Side-Chain Substitutions in a Minibinder Against an AtuA-like Ferredoxin-Fold Protein

The target was an AtuA-like ferredoxin-fold domain-containing protein: MSDVLLCDYAHARAGDKGNILSVAVFAYDPEHYAWLARELTVERVAGCLAHRRIGTVRRFELPNLSGLNFVVENALEGGVNASPGIDRHGKSLSYALLDLRLPAPS

The starting design was a helical minibinder of 81 residues: SEEEEKARKILQDLLEAVKEFKEEFDEDVGRFFLKTILSGLLENRSLDFFLQLMAMAKRENDENAKFIYEVMKEVEEEESQ

Predicted complex (target, then binder):
Amino acid sequence: MSDVLLCDYAHARAGDKGNILSVAVFAYDPEHYAWLARELTVERVAGCLAHRRIGTVRRFELPNLSGLNFVVENALEGGVNASPGIDRHGKSLSYALLDLRLPAPS
Amino acid sequence: SEEEEKARKILQDLLEAVKEFKEEFDEDVGRFFLKTILSGLLENRSLDFFLQLMAMAKRENDENAKFIYEVMKEVEEEESQ
């Protein structure tokens, strides 16, 4: 089974408020929403963020926007980006999600 | 119209998300949650569609729709500077 990069099928926006991160992910093609919702689980997102000692990940479904929104609690690096360069607020998190490899949509 | 029906369905998604979100998080976090979603919507759809959706939210006699409307105004103002 070949994997694909999430960034080839979706775009994301992220931001933070205190120790809470919000990441919205939208499929470019509405026909891929079902695939996105099936594959981009809270478990996969939590796994992507395991190095940050996060708490609860909640997912909100927005099917008519072909999108999902994740709320991540207790993100210890909320709002502060220690990476030098062009990173801002929660931008590095959206990049981490967009680099995920998922089973290809059928 | 197809555009109007699409906007109605999106508003329903937002109303449901706000309802769920308010059960766990305070208003400041909810505002931020909505801003993330609505900024994405504005980027991926026309301004005319965004304004149509905003007008629908304003017409609803519902506290959650009112909340969505207020956040949409903030997003629209921030994007136009």

The site lay mainly on the target's strands, including the stretch from His11 to Lys17 and the nonpolar residues Ile20, Ala24, Phe26, Phe60, Leu62 and Val71, and extended to a helical turn at Pro63 to Leu65. The binder's first helix ran from target Asn64 toward Arg58, while its second lay across the strands. All structures were computed, and each effect came from comparing predicted interfaces, with nothing measured. Every substitution was made in the binder, and every variant was built on and compared with the best design so far, the current lead.

The first variant, F32K, replaced a ring in the second helix that rested on target Gly15, Asp16, Lys17 and Ser22. It came out level in the prediction, so the starting design stayed. Lysine kept all these contacts except Ser22, suggesting that its long chain could stand in for the ring.

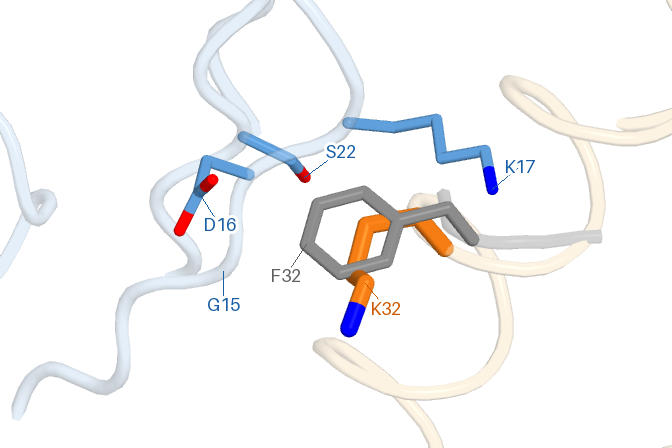
F32K beside target Gly15, Asp16, Lys17 and Ser22, with the old side chain gray, the new one orange and target residues blue. Dashes in these pictures mark polar contacts in a single prediction; the text goes by what most predictions agree on, which may be fewer bonds.

V29M lengthened a second-helix side chain that touched target Ile20. The result was a predicted gain, and the variant became the current lead. Methionine reached target Lys17 as well as Ile20, and probably covered nonpolar surface beyond the reach of valine.

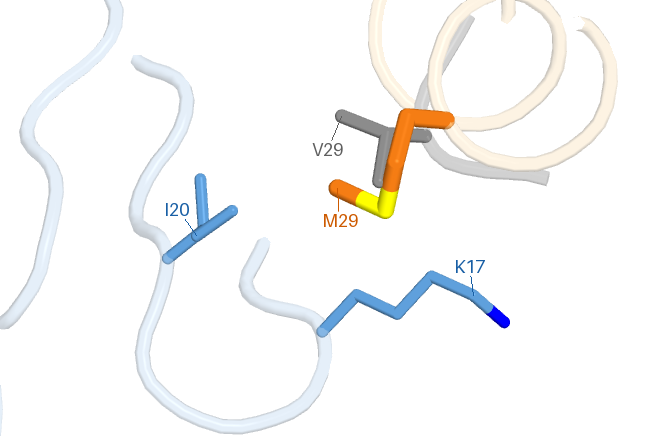
V29M beside target Lys17 and Ile20.

F32S removed the ring lying over target Gly15 to Lys17 and Ser22. This variant underperformed in silico and was set aside. Serine hydrogen-bonded to the backbone of target Asp16, which apparently did not repay the lost packing.

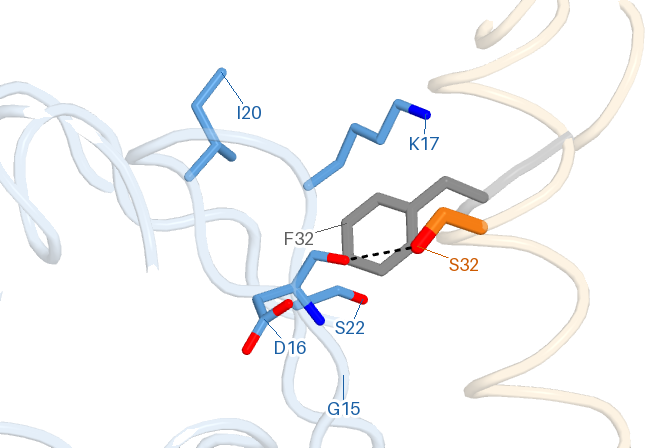
F32S with target Gly15, Asp16, Lys17 and Ser22.

The next variant combined D13E, F32R and E43I. In the first helix, Asp13 had touched target Leu62 and Pro63 and hydrogen-bonded to Asn64. In the second, Phe32 had covered target Gly15 to Lys17, and Glu43 had formed a hydrogen bond to target His11 and a salt bridge with Arg13. The combination came out far behind in the prediction. Glu13 kept the bonds to target Asn64 but lost Pro63, Arg32 bonded to the backbone of target Asp16 but packed only against Lys17, and Ile43 touched target Arg13 without either polar interaction. Any of these changes may have contributed.

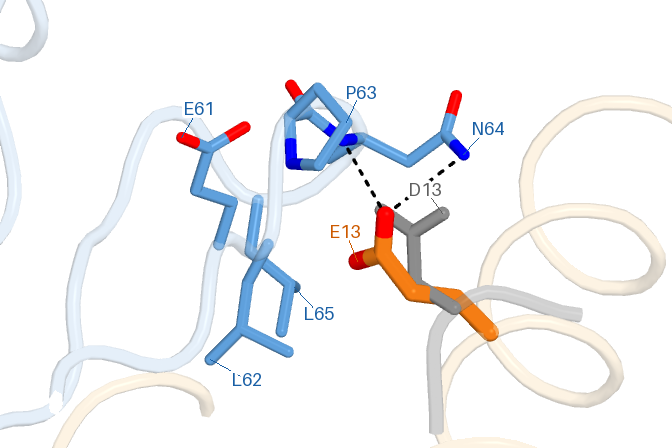
D13E with target Leu62, Pro63 and Asn64.

F33Y added a hydroxyl to a second-helix ring that met target Ile20, Ser22 and Val71. The predicted loss was large, and the substitution was dropped. Tyrosine retained only target Val71. Its hydroxyl may have been too bulky or too polar for this largely nonpolar spot.

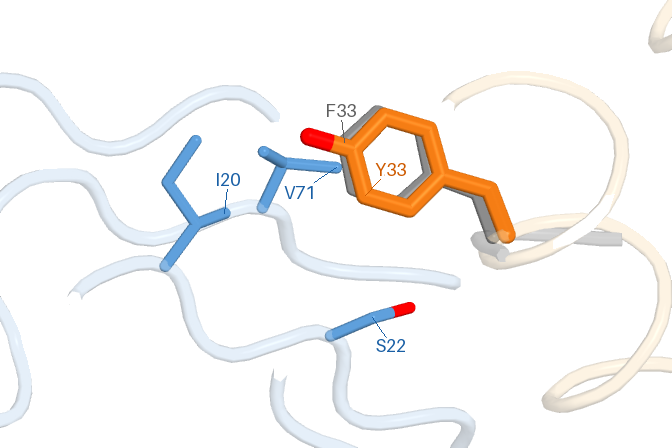
F33Y among target Ile20, Ser22 and Val71.

F21Q, F32S and T36I were made together, where Phe21 had touched target Phe60, Phe32 the stretch around target Asp16, and Thr36 target Arg13, Ala14 and Ser22. The set was computed to be unfavorable. Gln21 still met target Phe60 and Ile36 lay against target Arg13 and Gly15, but Ser32 made almost no contact. F32S had already caused a loss alone and could explain this one.

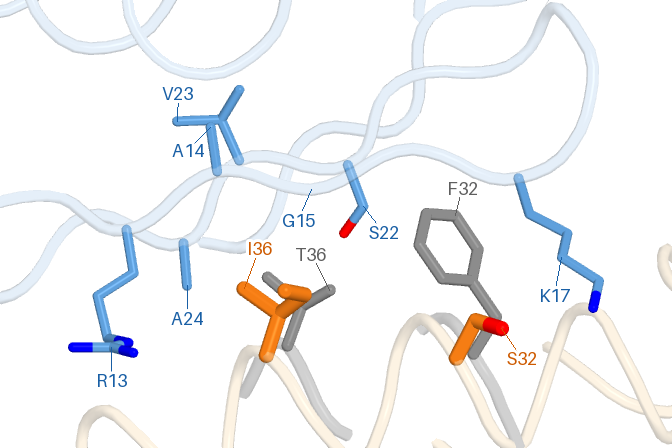
T36I and F32S with target Arg13, Ala14, Gly15, Lys17 and Ser22.

M29E placed a carboxylate where methionine had lain against target Lys17 and Ile20. It was predicted to destabilize the complex, so Met29 stayed. Glutamate only grazed target Ile20 and formed no salt bridge with Lys17, suggesting that nonpolar contact mattered more here than opposite charge.

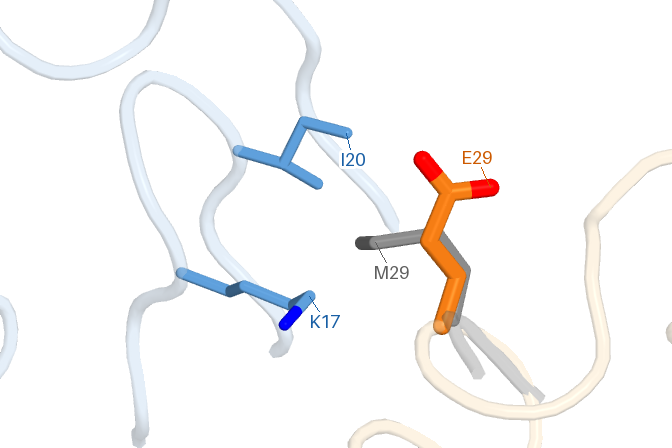
M29E beside target Lys17 and Ile20.

A17L, E20T and F25L altered the first helix and the following loop. Ala17 had scarcely reached target Leu62, Glu20 had rested on target Phe60, and Phe25 on target Arg58 and Val71. The variant came out behind in the prediction. Leu17 gained contact with target Phe60 and Leu62, but Thr20 and Leu25 largely lost their partners, which may have outweighed that addition.

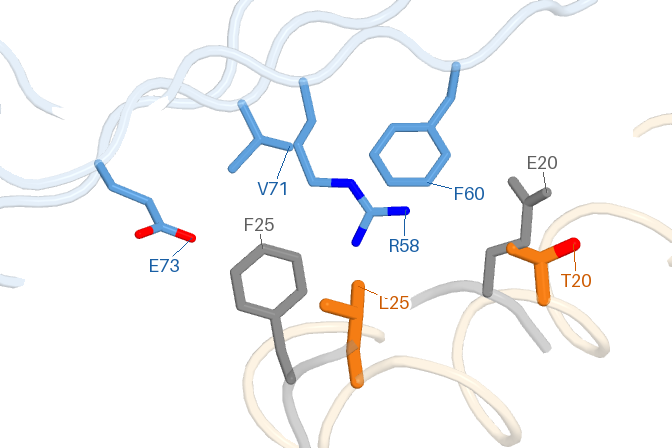
F25L and E20T with target Arg58, Phe60, Val71 and Glu73.

F33I exchanged the ring touching target Ile20, Ser22 and Val71 for a branched aliphatic chain. It outperformed the current lead in silico and was carried forward with Met29. Isoleucine touched only target Val71, while binder Phe25 shifted from target Arg58 to Phe60. Tyrosine had kept the same partner, so contacts alone did not explain the difference; a smaller, wholly nonpolar residue perhaps fitted more easily.

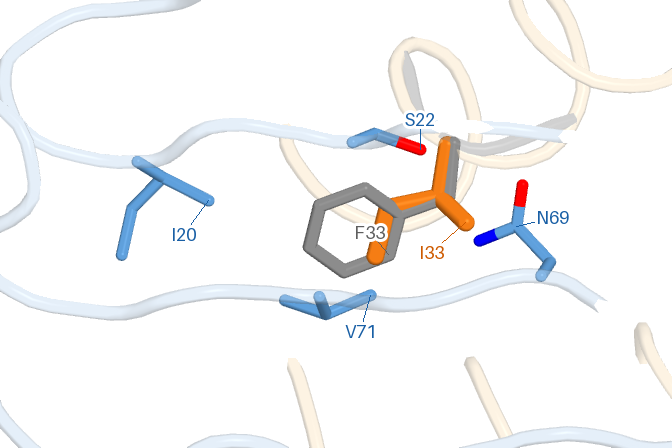
F33I among target Ile20, Ser22, Asn69 and Val71.

F32N put a short amide in place of the ring on target Gly15 to Lys17 and Ser22. A predicted loss followed, and Phe32 was retained. Asparagine reached only target Lys17 and, like serine, seemed too short to cover this stretch.

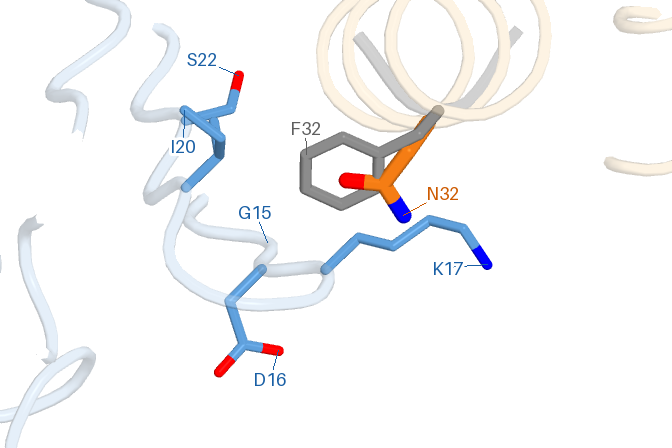
F32N with target Gly15, Asp16, Lys17 and Ser22.

A17L was then tried alone, enlarging the alanine near target Leu62. The prediction was essentially unchanged, and alanine stayed. Leucine again met target Phe60 and Leu62, to no evident benefit. This pointed to E20T, F25L or both as the likelier source of the earlier loss.

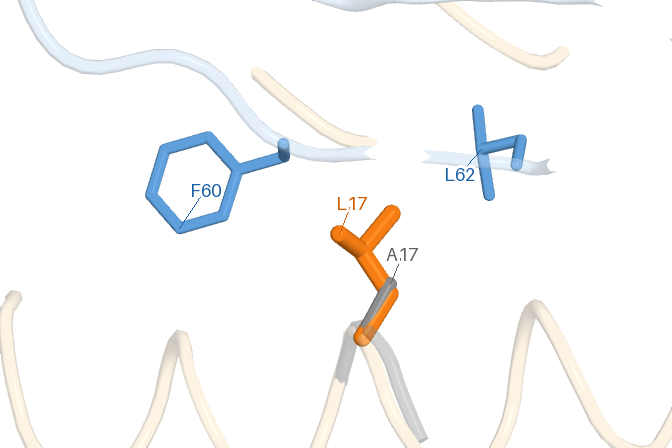
A17L beside target Phe60 and Leu62.

F21G deleted a first-helix side chain that leaned on target Phe60. The change was computed to be neutral and was not kept. Glycine hardly touched the target, but binder Glu20 gained a salt bridge with target Arg58 and binder Phe32 reached target Ile20 and Leu21, possibly in compensation.

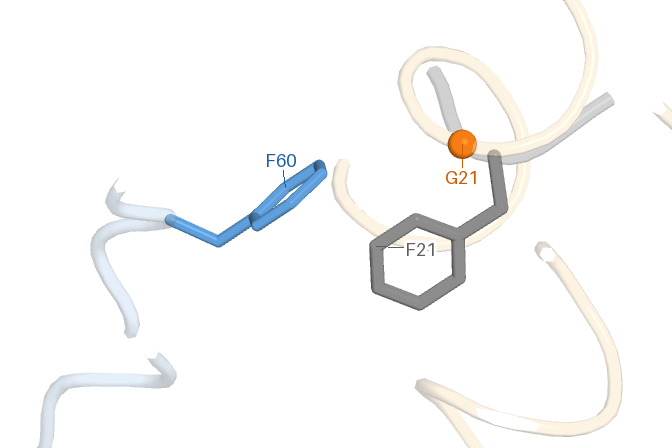
F21G beside target Phe60.

T36I, S39E and G40L changed neighboring turns of the second helix. Thr36 had touched target Arg13 and Ala14 and hydrogen-bonded to Ser22, Ser39 had touched target Arg13, and Gly40 had only skimmed target His11, Arg13 and Phe26. The variant came out ahead in the prediction and became the current lead. Ile36 gave up the hydrogen bond, Glu39 formed a salt bridge with target Arg13, and Leu40 spread over target His11, Ala12, Arg13, Ala24, Val25 and Phe26. Filling the space left by glycine and pairing the arginine were both plausible causes, but no substitution was tested separately.

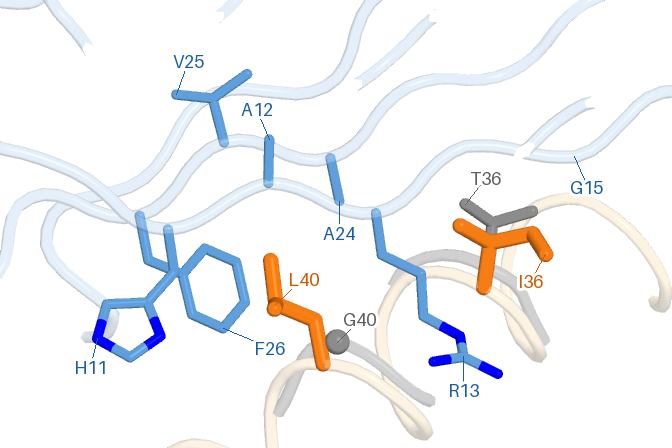
T36I and G40L with target His11, Ala12, Arg13, Ala24 and Phe26.

K9R kept the positive charge of a first-helix residue touching target Asn64. It performed about as well as the current lead in silico and was not adopted. Arginine made the same contact, and its larger end group apparently added little.

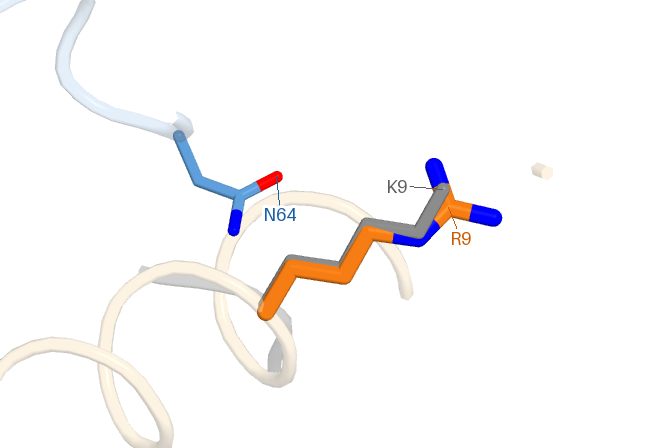
K9R beside target Asn64.

R45Y altered a loop residue that only brushed target Asn64. There was neither a predicted gain nor a loss, so arginine remained. Tyrosine settled against target Leu65, a contact perhaps too peripheral to matter.

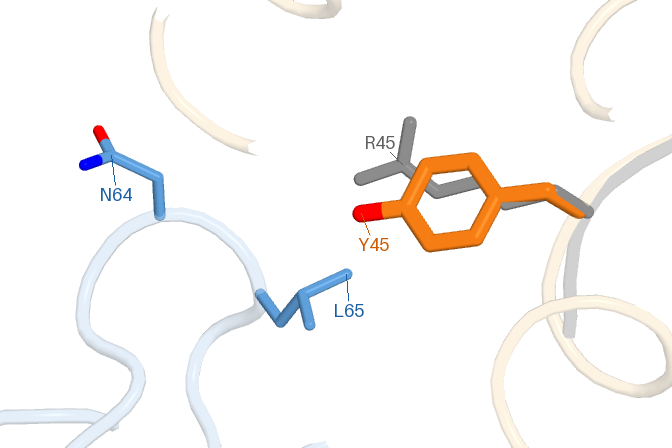
R45Y with target Asn64 and Leu65.

F25Y added a hydroxyl to the loop ring resting on target Phe60, Val71 and Glu73. The variant tied with the current lead in the prediction and was set aside. Tyrosine hydrogen-bonded to target Glu73 and kept Val71 but lost Phe60, which may have been an even trade.

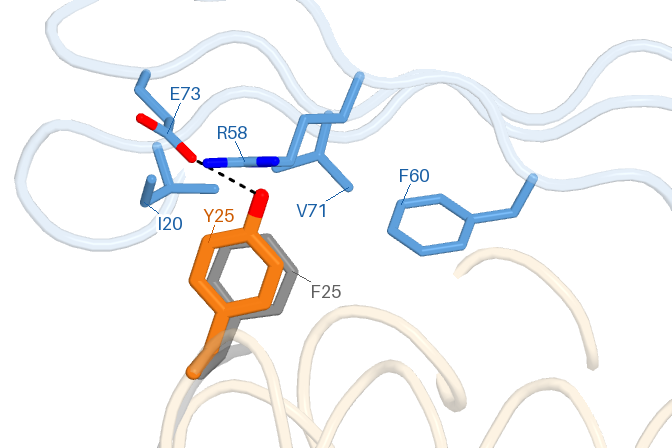
F25Y with target Phe60, Val71 and Glu73.

K9A trimmed the lysine beside target Asn64 to a methyl group. The computed effect was negligible, and lysine stayed. Alanine still touched that asparagine, implying that neither length nor charge was needed at binder position 9.

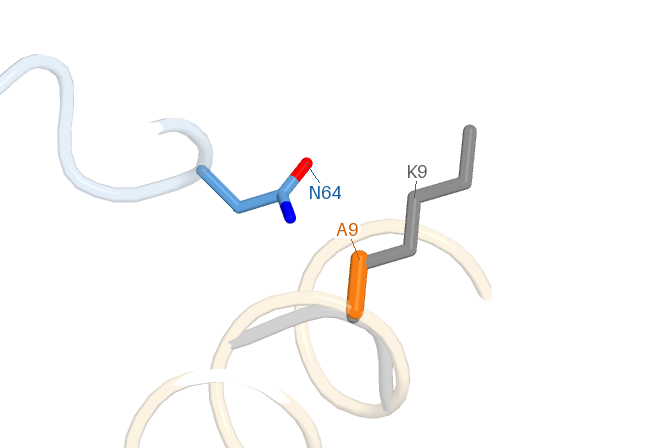
K9A beside target Asn64.

L40I moved the branch point of the side chain covering target His11 to Arg13 and Ala24 to Phe26. It was computed to be unfavorable, and leucine was retained. Isoleucine lost target Val25, and binder Asn44 lost target Phe26. Since the two isomers are equal in size, leucine's shape or its greater preference for helices probably made the difference.

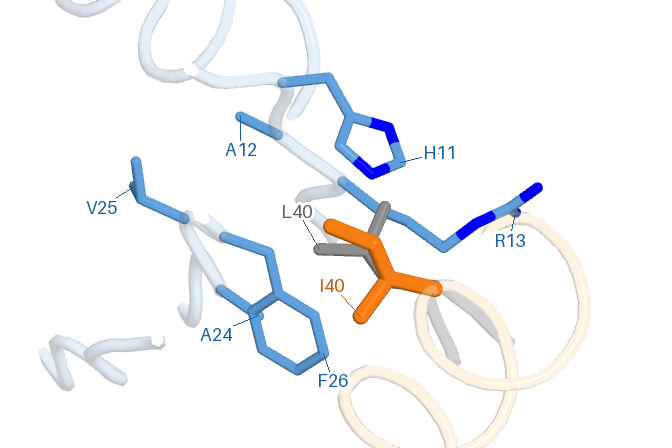
L40I with target His11, Arg13, Ala24, Val25 and Phe26.

N44S shortened the residue at the end of the second helix that touched target Phe26. It came out even in the prediction and was not kept. Serine made only glancing contact with target His11 and Phe26, suggesting that the asparagine had contributed little.

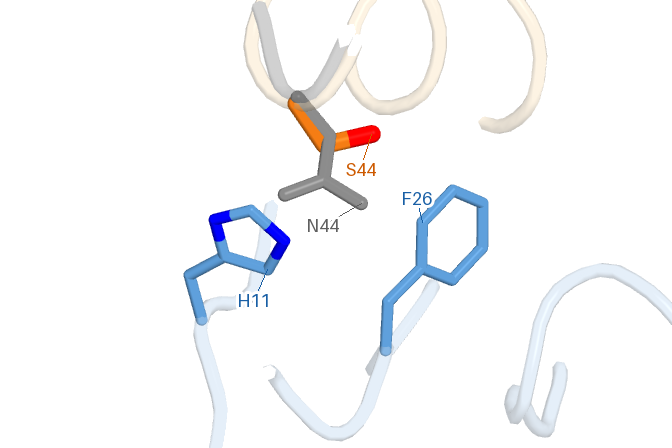
N44S beside target His11 and Phe26.

The best design overall carried V29M, F33I, T36I, S39E and G40L. It came out far ahead of the starting design in the prediction, with a confidently modelled interface.

Its sequence was: SEEEEKARKILQDLLEAVKEFKEEFDEDMGRFILKIILELLLENRSLDFFLQLMAMAKRENDENAKFIYEVMKEVEEEESQ

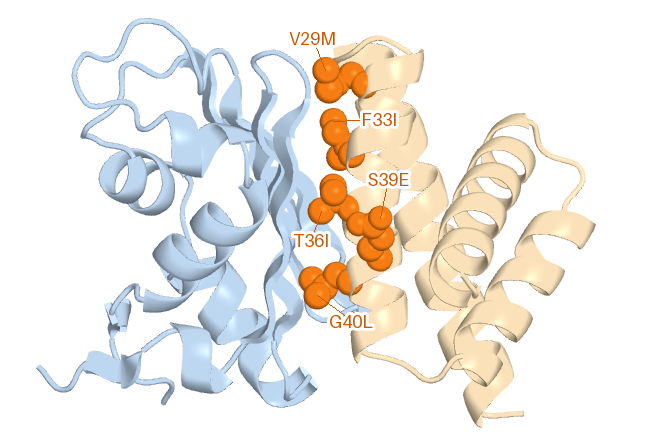
The final complex, with the target pale blue, the binder pale orange and the side chains that differ from the start as orange spheres.

Against this target, the predictions favored a second helix with well-fitted nonpolar side chains: methionine at 29 against target Lys17 and Ile20, a ring or long chain at 32 that covered target Gly15 to Lys17, isoleucine at 33 on target Val71, and leucine at 40 between target His11 and Phe26. Binder Ile36 and Glu39 were favored only as part of a set with Leu40, and Glu39 joined Glu43 in pairing with target Arg13. The final interface also retained binder Asp13 bonded to target Asn64, binder Glu24 paired with target Arg58, and an aromatic residue at binder position 25, whereas positions 9, 17, 21, 44 and 45 tolerated the single substitutions tried. The predictions disfavored glutamate at 29, short polar residues at 32, isoleucine at 40 and, most strongly among the single substitutions, tyrosine at 33.